# Point mutations in a minibinder against TsaE

The target was TsaE, a tRNA threonylcarbamoyladenosine biosynthesis protein from an unclassified member of the Elusimicrobiota. Its binding site was a leucine-rich surface formed by strands, helices and loops, with several charged residues alongside.

Target sequence: MALGARLGRGLRAGDVVLLYGELGAGKTTFVRGLARGAGFRGRVTSPTFALAHVYRGRRLNVHHLDLYRLTSGDTSELGLDELLGDPRGAVVVEWPQAVPRWPARRVEVRLSHVKNGRRVSVRDARRRVAVKKSGTKNK

Starting binder sequence: SEEEERRRRFDALMKEISRNILIIHEKYGAGSPVFKRVMKQFFNLLKTQDPEEAAEVLKFAEKAAA

The two are predicted to dock like this:
């Protein structure tokens, strides 16, 4: 999907992308486009049973997480600080509901089935503007 | 090449670690110290991608899952 590739071209280290959608809604296909846009040329497959795959690019590592297997339990905060602190990596997460908290600066992608394909919506909150909306003195 | 073999070894170890993490999750629950520890180790390995570190984490994960 062209949206995945466009987002991938714009990814930078420290970015977090959260993918929402039902099983089979095209999340891994979206990641395939995203990884290609980030410069990865290899195979992209679902990491459902491996929890994570790393797509190693020259400019950027893409950490593709699938937390589906963890959504059935009472999941507390995982050790994601280690991963989110990677200066050379961006994180793309399927089933982010398994973790109760994510950074405010993130991209949210929602995929759903429609009659003749898929609907994809993207909410890009990587640029933090909440401080300026209050007439901030530091801006 | 040696880099490709090292990468394949790392990826294989991570799959084994993941399998054990899922057992640990079911056995002890997500709030348990052992699950939190192995998840932190797993995510750190995604950054370092070091197969020798992965082998050590696998030893711990296997013991905890047993």
């Amino acid at each position: 999907m062209a949206l995945g590739a466009r987002l991938g071209r714009g990814l930078r280290a420290g970015d977090v992308v959260l993918l929402y959608g039902e099983l089979g809604a095209g999340k891994t296909t979206f990641v395939r486009g995203l990884a290609r846009g980030a410069g990865f040329r290899g195979r992209v497959t679902s990491p459902t049973f491996a929890l994570a795959h790393v797509y190693r690019g020259r400019r950027l590592n893409v950490h593709h997480l699938d937390l589906y297997r963890l959504t059935s339990g009472d999941t507390s905060e995982l050790g994601l600080d280690e991963l989110l602190g990677d200066p050379r990596g961006a994180v793309v997460v399927e089933w982010p509901q398994a973790v109760p908290r994510w950074p405010a600066r993130r991209v949210e992608v929602r995929l759903s089935h429609v009659k003749n394909g898929r609907r994809v919506s993207v909410r890009d909150a990587r640029r933090r503007v909440a401080v300026k909306k209050s007439g901030t003195k530091n801006k | 090449s040696e880099e490709e073999e090292r990468r394949r070894r790392f990826d294989a170890l991570m799959k084994e670690i993941s399998r054990n993490i899922l057992i640990i999750h079911e056995k002890y629950g997500a709030g348990s110290p052992v699950f939190k520890r192995v998840m932190k180790q797993f995510f750190n390995l995604l950054k370092t991608q070091d197969p020798e570190e992965a082998a050590e984490v696998l030893k711990f994960a296997e013991k905890a899952a047993a």

The 66-residue binder met the site mainly through two helices. Helix 1 ran past target R56, A50, L51 and L70, while helix 2 covered target A52, L65 and much of the stretch from L78 to D86. All structures and binding outcomes described here were computed, and none was measured. Each round made one mutation in the template, meaning the best design up to that point.

## Helix 1 at target A50 and L51

Round 1 tested S18L. Binder S18 lay against target A50 and L51 and hydrogen-bonded to the A50 backbone. The change seemed to hurt predicted binding severely. The variant could not be placed reliably on the target, possibly because leucine needed more room than was available so near the target backbone.

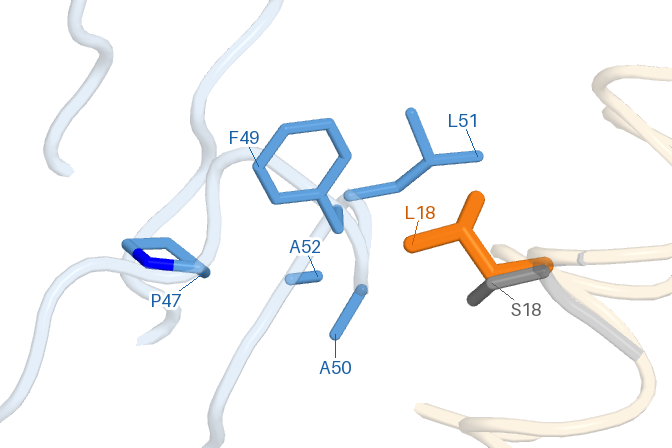
S18L laid onto the template's pose, with the old side chain gray, the new one orange and target residues, including A50 and L51, blue. Throughout, dashed lines are the polar contacts of just the one model drawn; some don't hold up in repeat predictions, and the text doesn't count them.

Round 2 introduced L22D at a binder leucine that touched target L51 and R69. For modelled binding to the target, the mutation was very harmful. No dependable binding geometry emerged. A short, charged aspartate was probably a poor substitute for a nonpolar side chain next to target L51, since burying a carboxylate is costly.

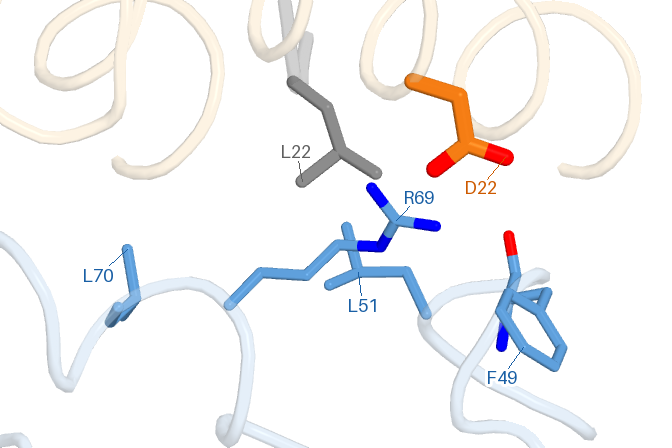
L22D with target F49, L51, R69 and L70.

Round 3 made I21F, enlarging another binder residue that rested on target L51. The mutation was expected to weaken the complex. The variant's placement was too uncertain to assign contacts, although a rigid ring may have fitted less well against L51 than isoleucine did.

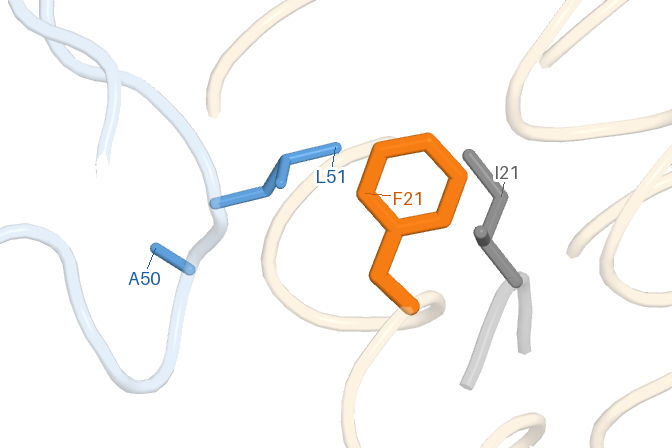
I21F beside target A50 and L51.

## Helix 2 around target L83

Round 4 examined F43I. Binder F43 sat among target L65, L78, G79, L80 and L83. Predicted affinity fell sharply relative to the template, and the model did not settle on a trustworthy arrangement. The smaller, branched isoleucine presumably could not span this broad hydrophobic patch as an aromatic ring could.

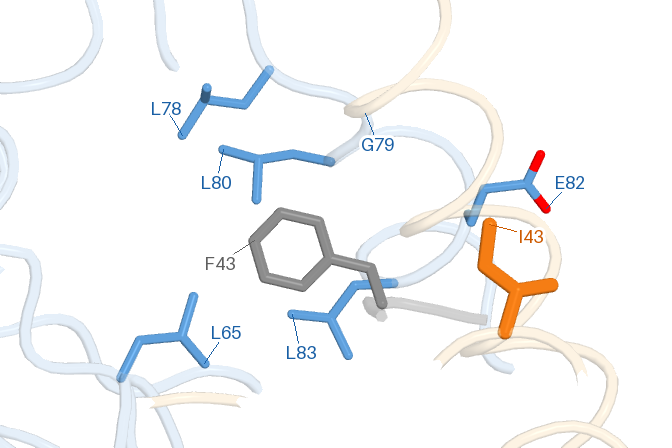
F43I laid onto the template's pose, with target L65, L78, G79, L80 and L83.

In round 5, K47Y replaced a binder lysine that formed a salt bridge with target E82 and touched D86. The change appeared to hurt computed binding. Tyrosine contacted target L83 and D86, and the residue made a backbone hydrogen bond to R88, but the salt bridge was gone. Binder F35, F43 and L46 also lost contact with target L78, G79 and A52, respectively. These losses likely outweighed the gains.

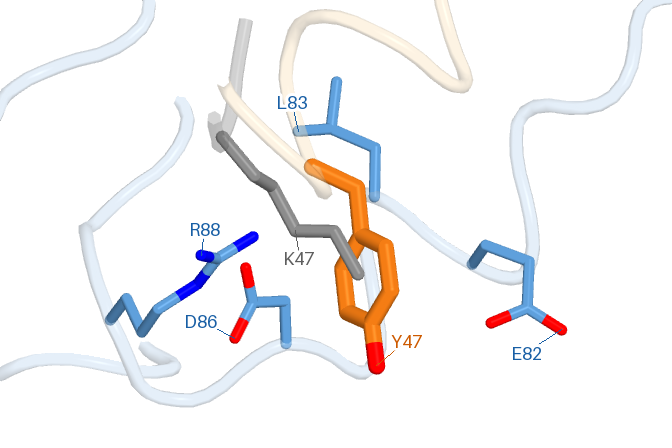
K47Y with target E82, L83, D86 and R88.

Round 6 tried L46M, where the binder leucine met target A52 and L83. For predicted binding, the mutation was inconsequential, and it was not kept. Methionine retained both partners and also reached target V54, H63 and L65, while binder F43 lost contact with target G79. The wider reach may have been offset by the cost of ordering a more flexible side chain.

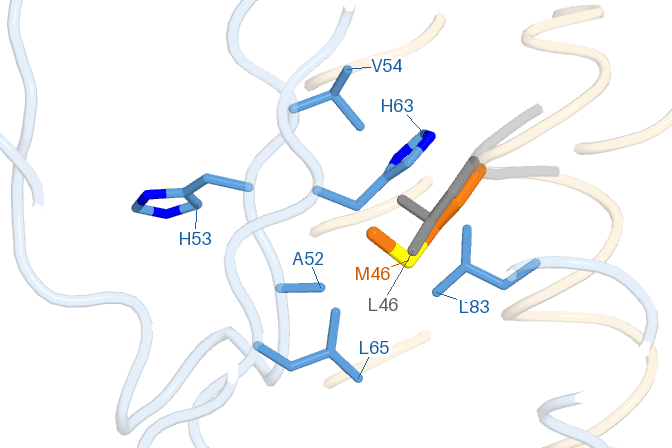
L46M among target A52, V54, H63, L65 and L83.

Round 7 tested F43W, exchanging the binder ring that lay against target L65, L78, G79, L80 and L83. The mutation was expected to strengthen the complex, and the variant became the template. Tryptophan contacted target L65, L67, G79, L80 and L83 and hydrogen-bonded to the L78 backbone, although binder M39 no longer touched L78. The indole plausibly suited this patch by pairing a larger nonpolar face with an NH donor, which phenylalanine lacks.

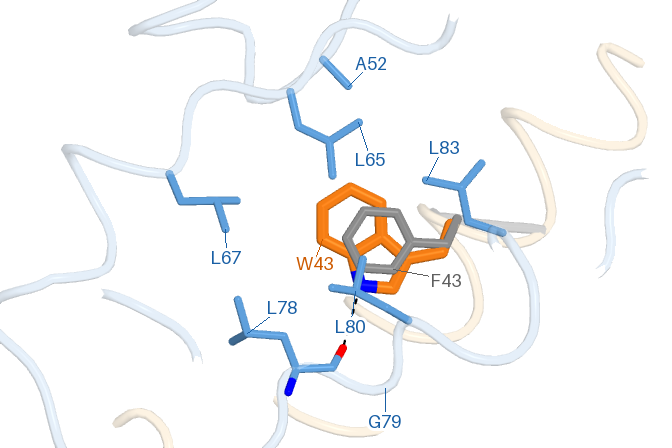
F43W among target L65, L67, L78, G79, L80 and L83.

## Helix 1 along the target loop from F49 to L51

Round 8 introduced L22I. In the new template, binder L22 leaned on target R69. Computed affinity fell for this variant. Isoleucine touched target F49 instead of R69, suggesting that hydrophobicity alone was insufficient here and that the position of the side-chain branch mattered.

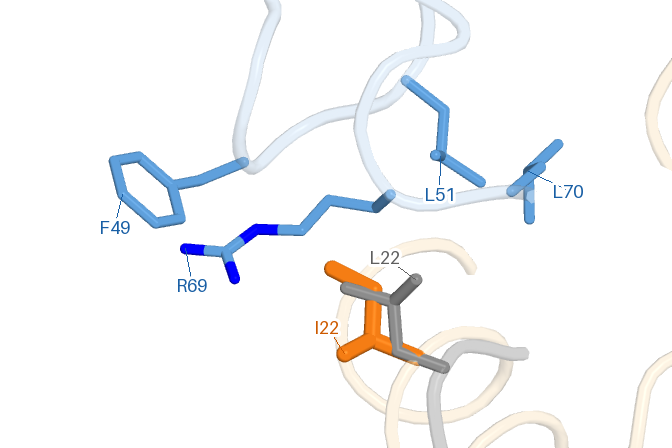
L22I with target F49, L51, R69 and L70.

Round 9 made S18W at the binder serine that touched target A50 and L51 and bonded to the A50 backbone. The change seemed to do great damage to predicted binding. No credible docked structure was obtained. As with leucine, the likeliest explanation was crowding against the target loop.

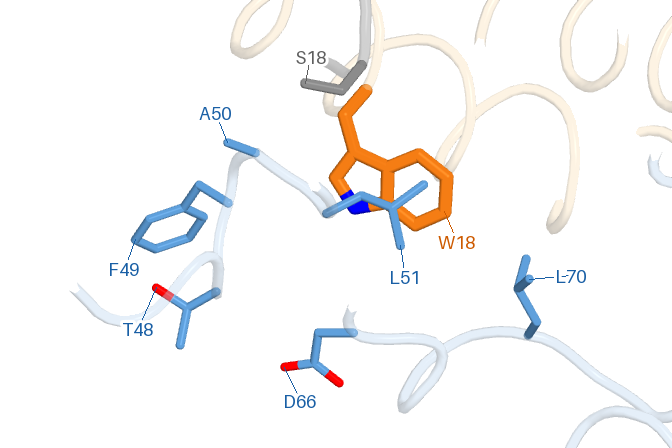
S18W with target T48, F49, A50, L51, D66 and L70.

## The charged edges at target R56 and E82

Round 10 examined Q49R in the binder loop after helix 2, where glutamine hydrogen-bonded to target R56. For modelled binding, the mutation was strongly detrimental. The hydrogen bond gave way to a positive charge close to R56, making repulsion the probable cause. Binder R7 also lost its packing against R56, and a new contact between binder M39 and target L51 evidently did not compensate.

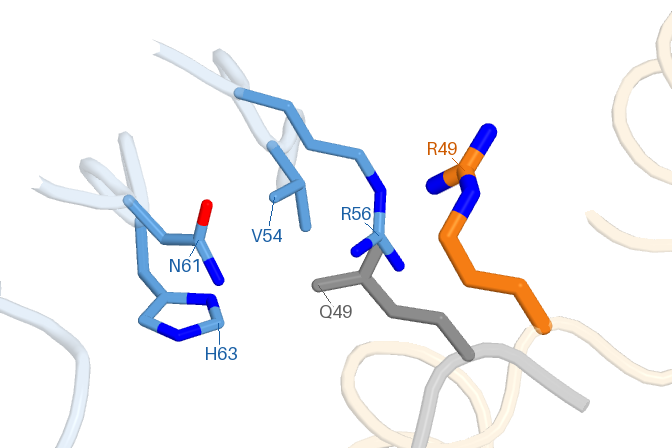
Q49R near target V54, R56, N61 and H63.

In round 11, N44R replaced a helix 2 asparagine that only grazed target E82. The mutation was expected to stabilize the complex and was carried forward, giving an F43W/N44R template. Arginine also made only marginal contact with E82, so the contacts did not explain the gain. Longer-range attraction to the acidic residue, or arginine's greater helix propensity, may have contributed.

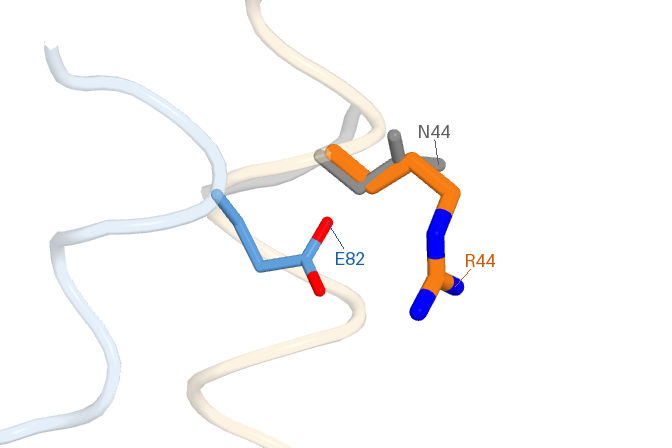
N44R beside target E82.

## Both helices from target A50 to R56

Round 12 tested S18T, adding a methyl group to the binder serine that adjoined target A50 and L51 and bonded to the A50 backbone. Predicted affinity dropped steeply relative to the template. Threonine nevertheless kept all those interactions, and binder A30 and M39 gained contacts with target D74 and L51, respectively. The contacts did not account for the loss, but it fitted the idea that this position tolerated almost no extra bulk.

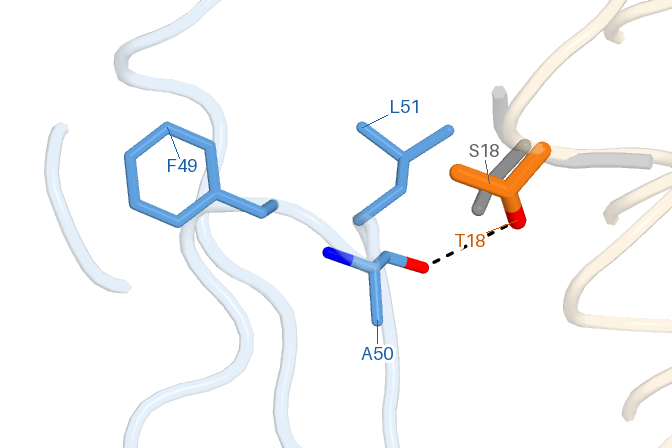
S18T with target F49, A50 and L51.

Round 13 introduced F42I at a helix 2 ring that covered target L51 and A52. The change seemed to hurt computed binding badly. Isoleucine merely brushed L51, and binder I21 lost its contact with that residue. Although binder M39 reached L51 and binder K47 formed a salt bridge with target E82, neither apparently replaced the aromatic packing.

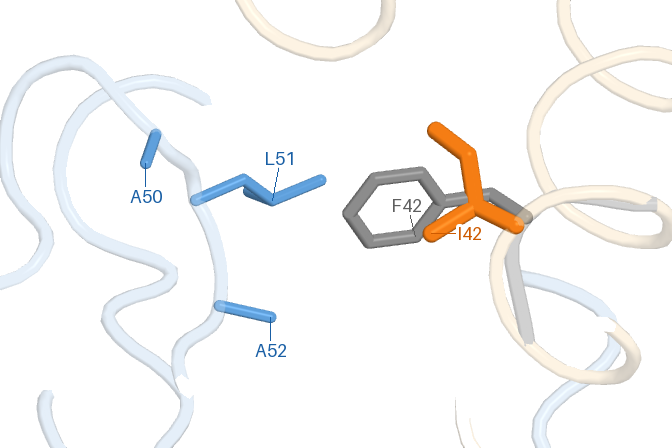
F42I with target A50, L51 and A52.

Round 14 made F10P in helix 1, where the phenylalanine had only a glancing contact with target R56. For predicted binding, the mutation was very harmful. Proline made no lasting contact with the target. Binder R7 moved out of contact with R56 and binder D11 lost its salt bridge to it, while binder L46 gained target V54 and H63. Lacking a backbone NH, proline probably distorted the helical segment that presented D11.

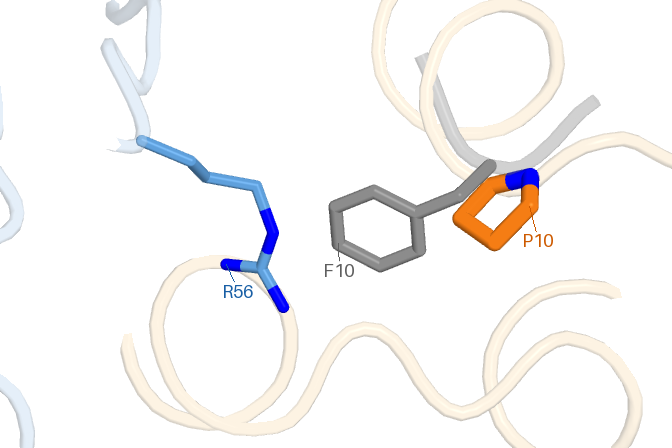
F10P near target R56.

Round 15 examined S18A, removing the hydroxyl from the binder serine that bonded to the target A50 backbone and touched A50 and L51. The mutation was expected to strengthen the complex, and the template became S18A/F43W/N44R. Alanine kept both packing contacts without the hydrogen bond, and binder W43 regained a contact with target L67. Small size thus appeared to matter more than polarity. Alanine also favors helices and is easier to bury than serine.

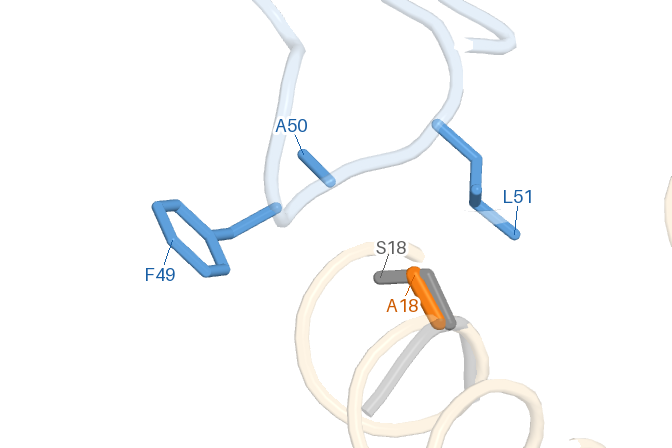
S18A with target F49, A50 and L51.

## Charged positions on helix 1

In round 16, R7F replaced a binder arginine that lay against target R56 despite their like charges. Predicted affinity stayed about level, and the template was retained. Phenylalanine still contacted R56, but the salt bridge from binder D11 and the hydrogen bond from binder Q49 both disappeared. Their loss may have cancelled any relief from repulsion.

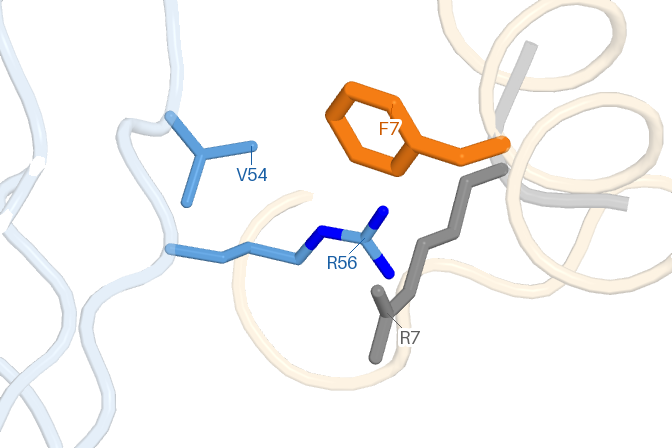
R7F near target V54 and R56.

Round 17 tested E16K, reversing the charge of a binder residue with no persistent target contact. The change seemed to do essentially nothing to modelled binding and was not adopted. Lysine likewise stayed clear of the target, which probably explained the tolerance.

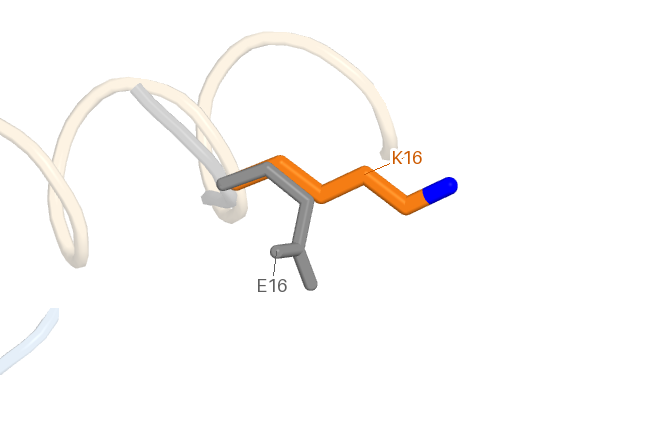
E16K, with no target residue near enough to be drawn.

Round 18 introduced D11N at the binder aspartate that formed a salt bridge with target R56. For predicted binding, the mutation was highly damaging. Asparagine held no stable contact with the target. Because the two side chains are similar in size, the result pointed to the negative charge as the important feature.

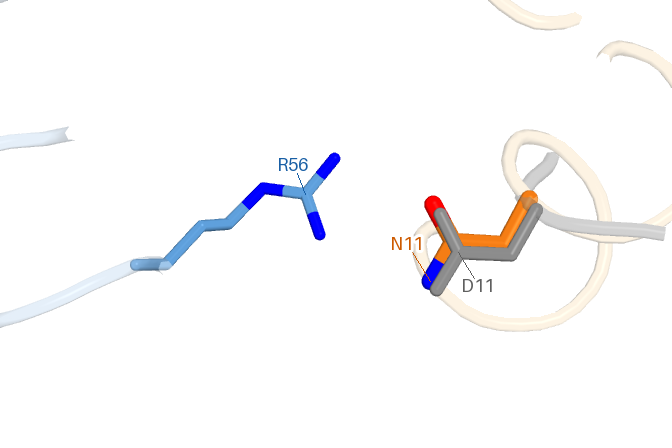
D11N near target R56.

## The interface as a whole

The best design was S18A/F43W/N44R. It was predicted to bind far better than the starting binder, and its interface was modelled with confidence.

Final binder sequence: SEEEERRRRFDALMKEIARNILIIHEKYGAGSPVFKRVMKQFWRLLKTQDPEEAAEVLKFAEKAAA

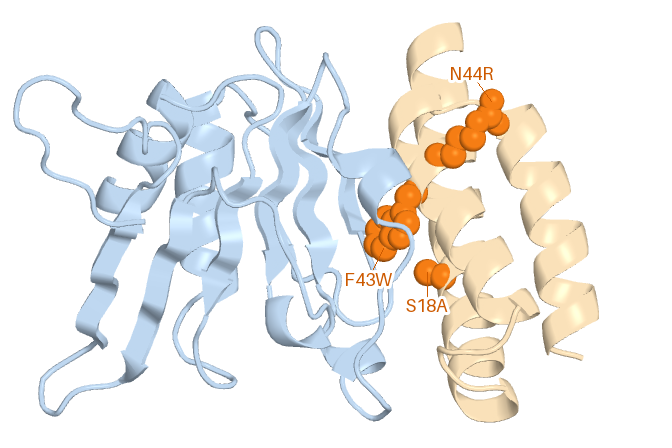
The final complex, with the target pale blue, the binder pale orange and the side chains of S18A/F43W/N44R as orange spheres.

The predictions favored a binder with aromatic side chains on helix 2. Tryptophan at position 43 covered the patch formed by target L65, L67, L80 and L83 and bonded to the L78 backbone, while phenylalanine at 42 covered target L51 and A52. Position 46 accepted either leucine or methionine. On helix 1, they favored a very small residue at 18, with alanine ahead of serine, together with isoleucine at 21 and leucine at 22.

Around this nonpolar center, the predictions favored an acidic residue at binder position 11 and a neutral hydrogen-bonding residue at 49, both facing target R56. Near target E82 and D86, they preferred the basic binder residues R44 and K47. They disfavored anything larger than serine at 18, isoleucine in place of either helix 2 ring, phenylalanine at 21, aspartate or isoleucine at 22, proline at 10, tyrosine at 47 and a positive charge at 49. Additional contacts alone did not reliably improve predicted binding, which appeared to depend more on side-chain fit and matching charge.